Scientist: The target is a Vibrio protein containing a transglycosylase SLT domain. Its sequence is: MVRYSIALMLTLWTSGAFAMPPSLYREVAYEVGIPSQALYALALTESATRLNDGSVKPWPWTLNVKGKGYYYANQKAACTALKQTLKRTSSVDVGLAQVNWYWHKQGFNSPCALLDPKTNLTYASGLLKKAFQNKKHWGKAAGAYHRPAGGPLAFRYQQRFELHLHSLVR

The starting design, a 78-residue minibinder, is: DEDDEEDEKIFKKFMKLFKEFKKSGGKLSEEKMKELVALTDEISTRNAEKGRPMPKEVMEVIKFIMANPEKFYDKVNF

Modelled complex:
Amino acid sequence: MVRYSIALMLTLWTSGAFAMPPSLYREVAYEVGIPSQALYALALTESATRLNDGSVKPWPWTLNVKGKGYYYANQKAACTALKQTLKRTSSVDVGLAQVNWYWHKQGFNSPCALLDPKTNLTYASGLLKKAFQNKKHWGKAAGAYHRPAGGPLAFRYQQRFELHLHSLVR
Amino acid sequence: DEDDEEDEKIFKKFMKLFKEFKKSGGKLSEEKMKELVALTDEISTRNAEKGRPMPKEVMEVIKFIMANPEKFYDKVNF
């Protein structure tokens, strides 16, 4: 039964100290009621890119249009670009968690709201939590976040997400 | 056109600092780095407003900022 629980918990405490997400993820995850590691793994899966120093970090001022990623130094530049892009297409993934504007626009007064790190993560956390309530598994929930219809694309996303998630909890 | 001439002046100033940025391995003085970032922001905004693609040199500066956000923003919690 639970006879090794105390020893396992102490071991996990020391291991978990190395993988704390940045404070915004911990704040939002606490407020919504999901694990902060799952939220950070989602952001890593969605908006991280390899940088010239070899690091891989999520970036709030990221747009994706037809599979191509666009990066901006600040919210103002990203907002200008987003408004221009929306004149041509409404299907744009926005921000840290790459929230799609076409599907989620009724939740916001302006598309540039999704470029705010806290707003973006709060909305994405709600979607991920709902997916978990259906799937009962964080990896499968991430797959459904990406592709609700499921299938090979959802599973590939789940695998990428789980790679990030497992690196954070180890 | 006067607006196109202004775009070219801004980009010319940017390229002068960018060449120095490249030659120094990213180690400009604080004043020159601030100027380079300000020009990067201005070019990004103007190009986005006009639907123009981002120049490769401007993207290189943006990726440097992305790798070092604590040097450019007061609070990095993401």

Where does it sit?

Colleague: Its second and third helices and its tail cover an aromatic-rich surface that includes target Trp59, Trp61, Tyr71 and Tyr72. All structures and effects on binding here are computed, not measured.

Scientist: Do Ala48Phe and Asn77Asp leave the binder's affinity intact?

Colleague: Yes, predicted affinity is about the same, so the starting design stays. Phe48, on helix 2, reaches target Leu63, Val65 and Tyr70, but packing is lost elsewhere, perhaps cancelling the gain. In the tail, Asp77 keeps the backbone hydrogen bond to target Leu24.

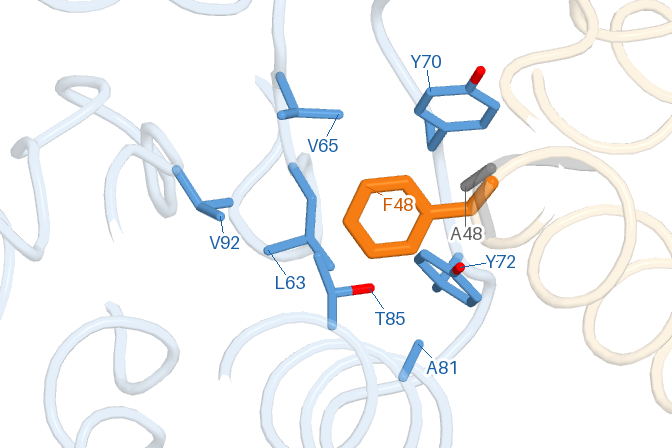
Ala48Phe, with the old side chain gray, the new one orange, and target residues including Leu63, Val65 and Tyr70 blue. Throughout, dashed lines are the polar contacts of just the one model drawn; the description keeps to bonds found in a majority of the models.

Scientist: Does the variant with Ser44Leu and Asn77Thr bind less well?

Colleague: Yes, far less well in the prediction. Binder Ser44 only grazes target Ala77, so leucine may not fit there, but the variant cannot be placed reliably and either mutation could be responsible.

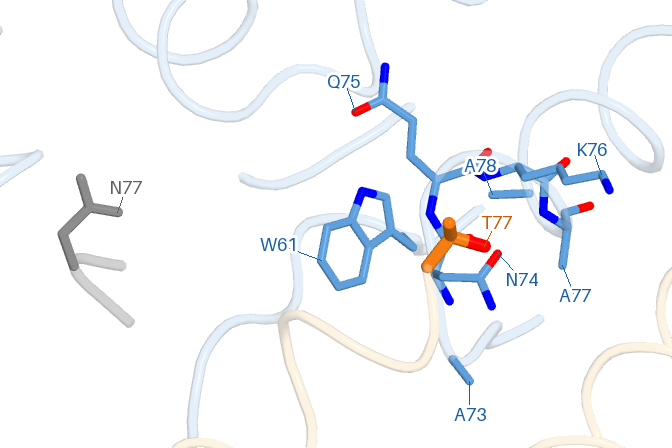
Asn77Thr overlaid on the earlier pose, with target Trp61, Ala73 and Asn74.

Scientist: Would Glu49Leu with Asn77Glu count as affinity maturation?

Colleague: No, predicted affinity erodes. Leu49 touches target Thr80 as glutamate does. Glu77 keeps the backbone bond but stops packing against target Leu24 and lies near target Glu27, suggesting charge repulsion.

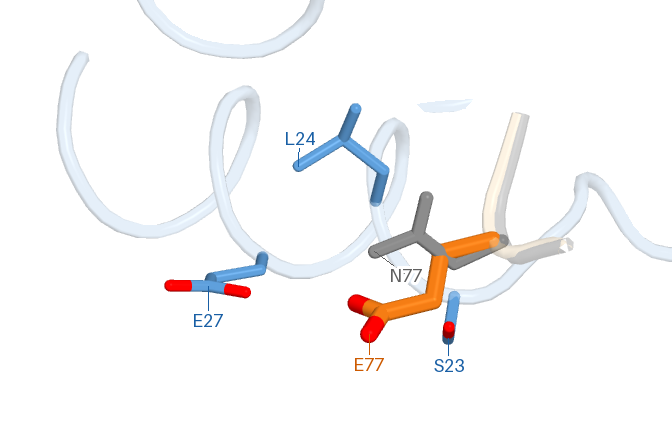
Asn77Glu with target Ser23, Leu24 and Glu27.

Scientist: Is Thr45Asn predicted to give the better binder?

Colleague: No, it is predicted to be comparable. Asparagine rests against target Thr80, which threonine only brushes, while binder Ala48 and Glu49 lose that contact, apparently an even trade.

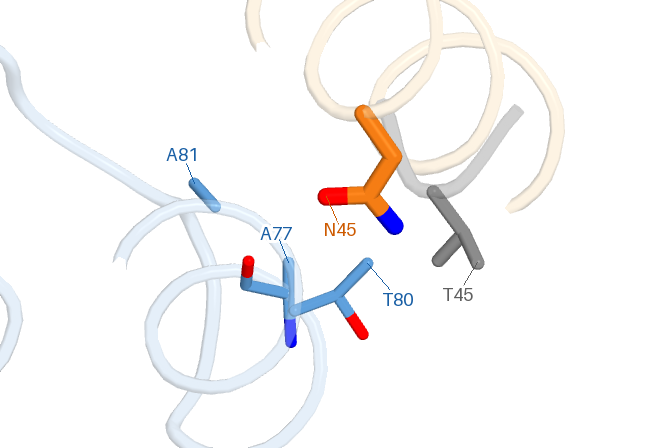
Thr45Asn with target Ala77, Thr80 and Ala81.

Scientist: Is binding lost with Glu49Ser and Phe78Ile?

Colleague: Yes, predicted binding declines sharply. Binder Phe78 lies against target Trp59, Pro60 and Trp61, whereas isoleucine reaches only Pro60. Ser49 trades target Thr80 for a backbone hydrogen bond to Arg88. Lost aromatic packing is a plausible cause, though neither mutation is isolated.

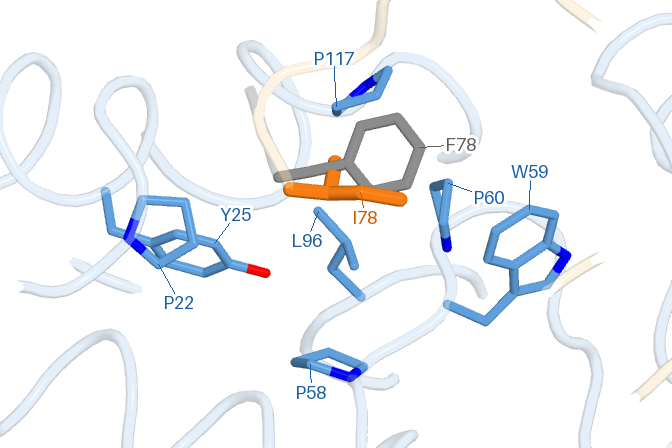
Phe78Ile with target Tyr25, Trp59 and Pro60.

Scientist: Does affinity survive Gly51Gln and Tyr73Ile?

Colleague: Yes, computed affinity holds level. Ile73 keeps target Trp61 but gives up Trp59 and the hydrogen bond to target Ala73. Gln51 adds a hydrogen bond to target Arg88, which may compensate.

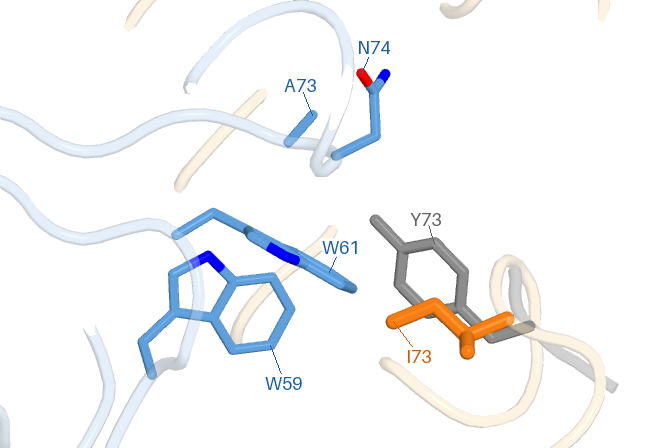
Tyr73Ile with target Trp59, Trp61 and Ala73.

Scientist: Does the variant with Asp41Asn and Met54Leu bind less well than the starting design?

Colleague: No, it is predicted to bind better and becomes the best design so far. Asn41 still hydrogen-bonds to target Asn74, and Leu54, in the loop after helix 2, still meets target Tyr72. Shedding an interface charge may help, but the contacts don't explain the gain.

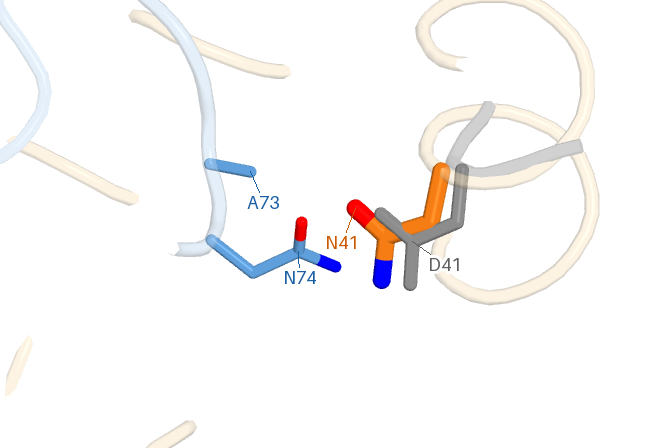
Asp41Asn with target Ala73 and Asn74.

Scientist: Would adding Val37Ile mature affinity?

Colleague: Yes, predicted affinity rises, and the mutation is kept. Valine makes no lasting contact, and isoleucine just grazes target Ala73. The benefit may be indirect: binder Asn41 now nestles against target Tyr72 and Ala77 and hydrogen-bonds to the Ala73 backbone, although contacts farther along helix 2 are lost.

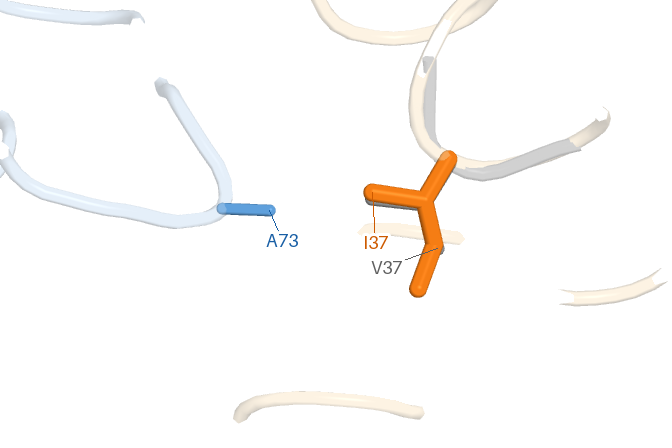
Val37Ile with target Ala73.

Scientist: Is the Pro53Trp variant expected to be the better binder?

Colleague: No, it is predicted to be far worse. This loop position moves from target Lys68 to Tyr70, and binder Asn41 loses its new contacts. Proline's rigidity may help position the neighbouring helix.

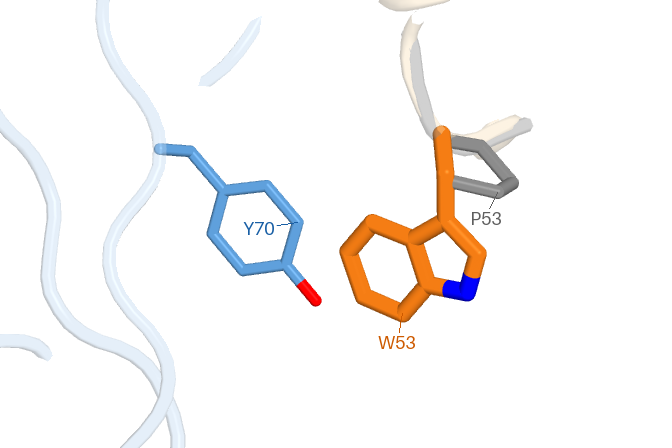
Pro53Trp with target Tyr70.

Scientist: Is binding lost with Arg52Asp and Met66Ser?

Colleague: Yes, predicted binding falls steeply, with no dependable model of the complex. Beforehand, the backbone of binder Arg52 bonds to target Tyr70, and Met66, on helix 3, covers target Thr49, Leu51 and Trp59. Serine is probably too small and polar for that patch, though the charge reversal could also matter.

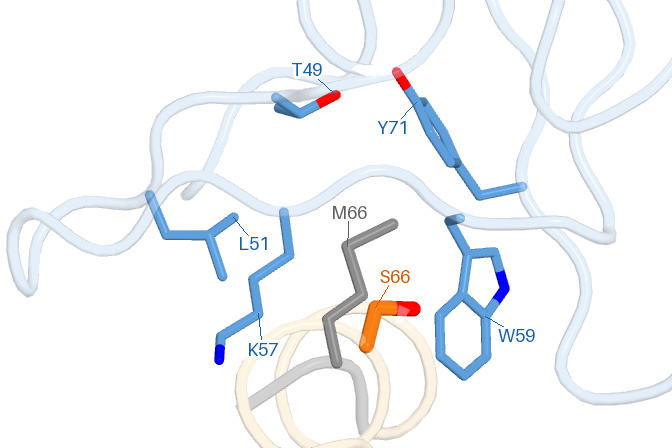
Met66Ser with target Thr49, Leu51 and Trp59.

Scientist: Do Leu54Asp and Val76Ala leave affinity intact?

Colleague: No, predicted affinity drops. In the best design so far, Leu54 leans on target Tyr70, while aspartate only skims Tyr72. Binder Asn41 also loses contacts. Neither residue at binder position 76 steadily touches the target.

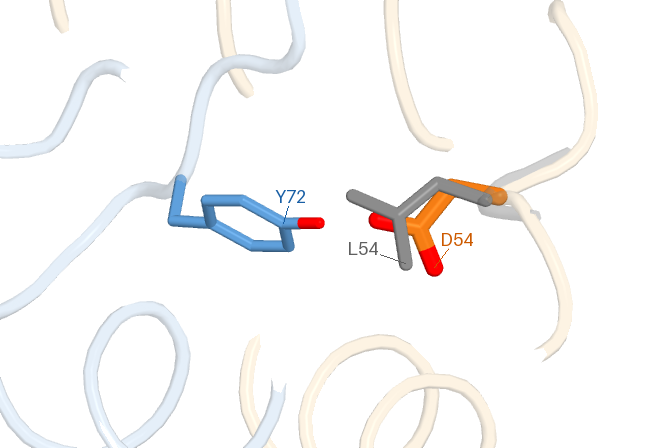
Leu54Asp with target Tyr72.

Scientist: Does the variant with Met59Leu and Met66Lys bind less well?

Colleague: Yes, it is predicted to bind much less well, and its placement is uncertain. Binder Met59 normally contacts target Tyr71. Lysine would bring a charge to the largely nonpolar patch beneath Met66, a likely cost, though either mutation may contribute.

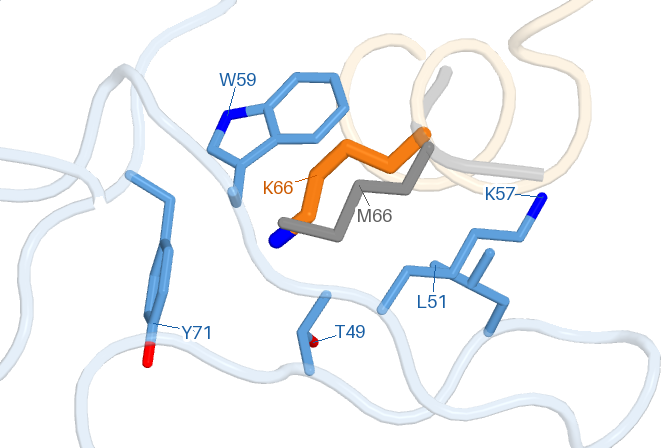
Met66Lys with target Leu51, Trp59 and Tyr71.

Scientist: Would Met66Phe with Asn77Gly be affinity-maturing?

Colleague: No, computed affinity erodes badly. Phe66 exchanges target Leu51 for Tyr71. Gly77 keeps the backbone bond to target Leu24 without the packing, and binder Phe78 loses its bond to target Tyr25. A rigid ring may fit less well than methionine, or glycine may loosen the tail.

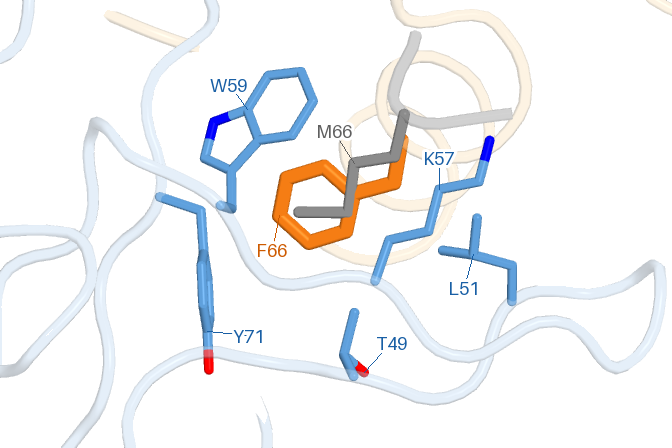
Met66Phe with target Thr49, Leu51, Trp59 and Tyr71.

Scientist: Is Glu49Asp predicted to bind better?

Colleague: No, the prediction is comparable, so glutamate stays. Packing against target Arg88 gives way to a hydrogen bond with Gln84, while binder Ser44 loses one to target Tyr72. These seem to balance.

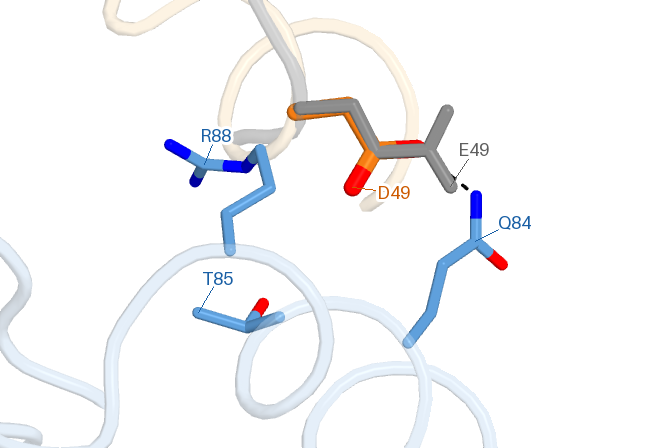
Glu49Asp with target Gln84, Thr85 and Arg88.

Scientist: Is binding lost with Leu54Asp alone?

Colleague: Yes, predicted binding declines even without Val76Ala. Contact with target Tyr70 again disappears, suggesting that this aromatic surface prefers a nonpolar partner to a short, charged one.

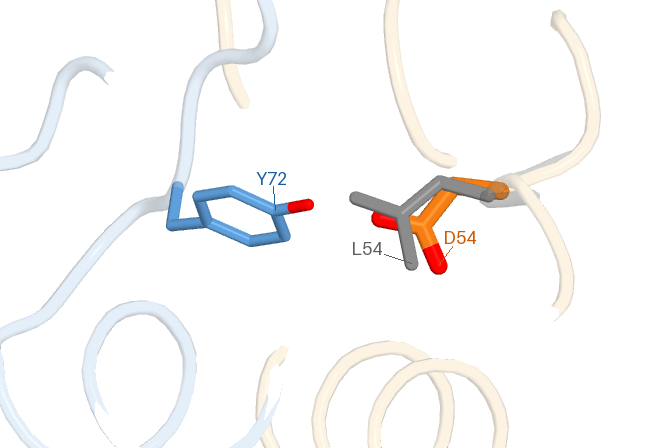
Leu54Asp with target Tyr72.

Scientist: Do Ala48Leu and Ile62Leu leave affinity unchanged?

Colleague: No, predicted affinity actually increases, and both are kept. Leu48 retains alanine's contact with target Tyr70 and adds Val65 and Thr85, though the backbone bond to Arg88 goes. Leu62 keeps target Tyr71 and Tyr72, and binder Thr45 gains a hydrogen bond to Tyr72. Fuller hydrophobic packing may explain it, but the credit belongs to the pair.

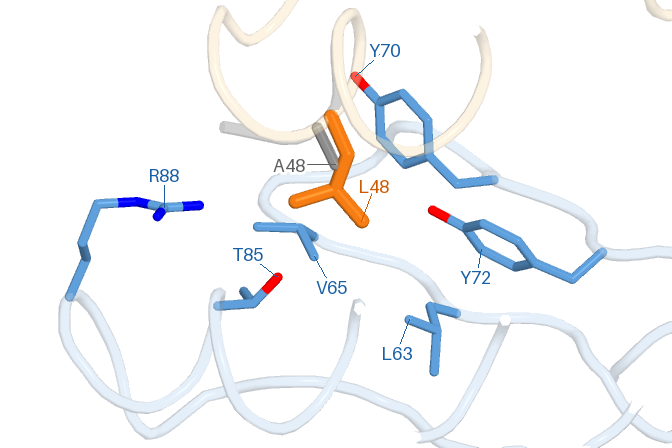
Ala48Leu with target Val65, Tyr70 and Thr85.

Scientist: Does the variant with Asn47His and Tyr73Trp bind less well than the best design so far?

Colleague: Yes, far less well by prediction. Binder position 47 hardly reaches target Tyr70 either way. Trp73 still meets target Trp59 and Trp61 but loses the bond to Ala73, and the tail loses some packing. Isoleucine also lacks that bond in a tolerated variant, so tryptophan's bulk may be the problem.

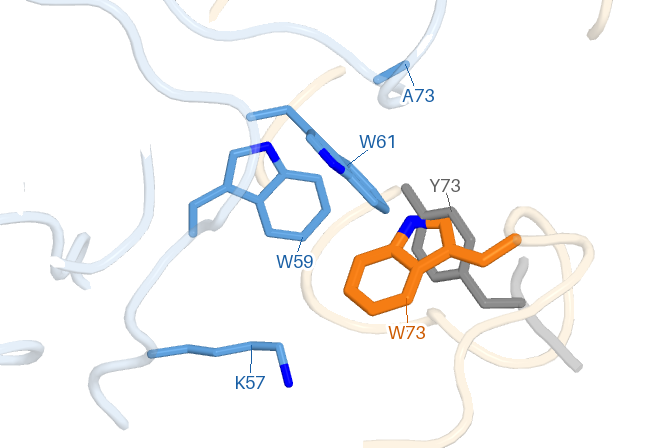
Tyr73Trp with target Trp59, Trp61 and Ala73.

Scientist: Which design is best overall?

Colleague: The one carrying Val37Ile, Asp41Asn, Ala48Leu, Met54Leu and Ile62Leu. It is predicted to bind far better than the start, with a confidently modelled interface. Its sequence is: DEDDEEDEKIFKKFMKLFKEFKKSGGKLSEEKMKELIALTNEISTRNLEKGRPLPKEVMEVLKFIMANPEKFYDKVNF

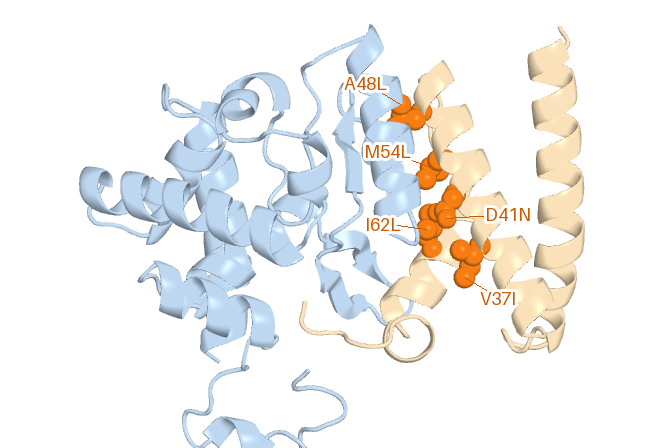
The final complex, with the target pale blue, the binder pale orange and the mutated side chains as orange spheres.

Scientist: So what does this target want from a binder?

Colleague: The predictions favor nonpolar side chains along target Tyr70, Tyr71 and Tyr72, supplied by binder Leu48, Leu54, Met59 and Leu62. Beside them, the binder's small, neutral Asn41, Ser44 and Thr45 provide hydrogen bonds, with Ile37 at the edge. Around target Trp59, they favor flexible Met66 and aromatic Tyr73 and Phe78, while the backbone of binder Asn77 pairs with target Leu24.

In the binder, they disfavor aspartate at 54 and tryptophan in place of Pro53. Less certainly, because the mutations come in pairs, they argue against serine, lysine or phenylalanine at 66, tryptophan at 73, isoleucine at 78, leucine at 44, and glutamate, threonine or glycine at 77.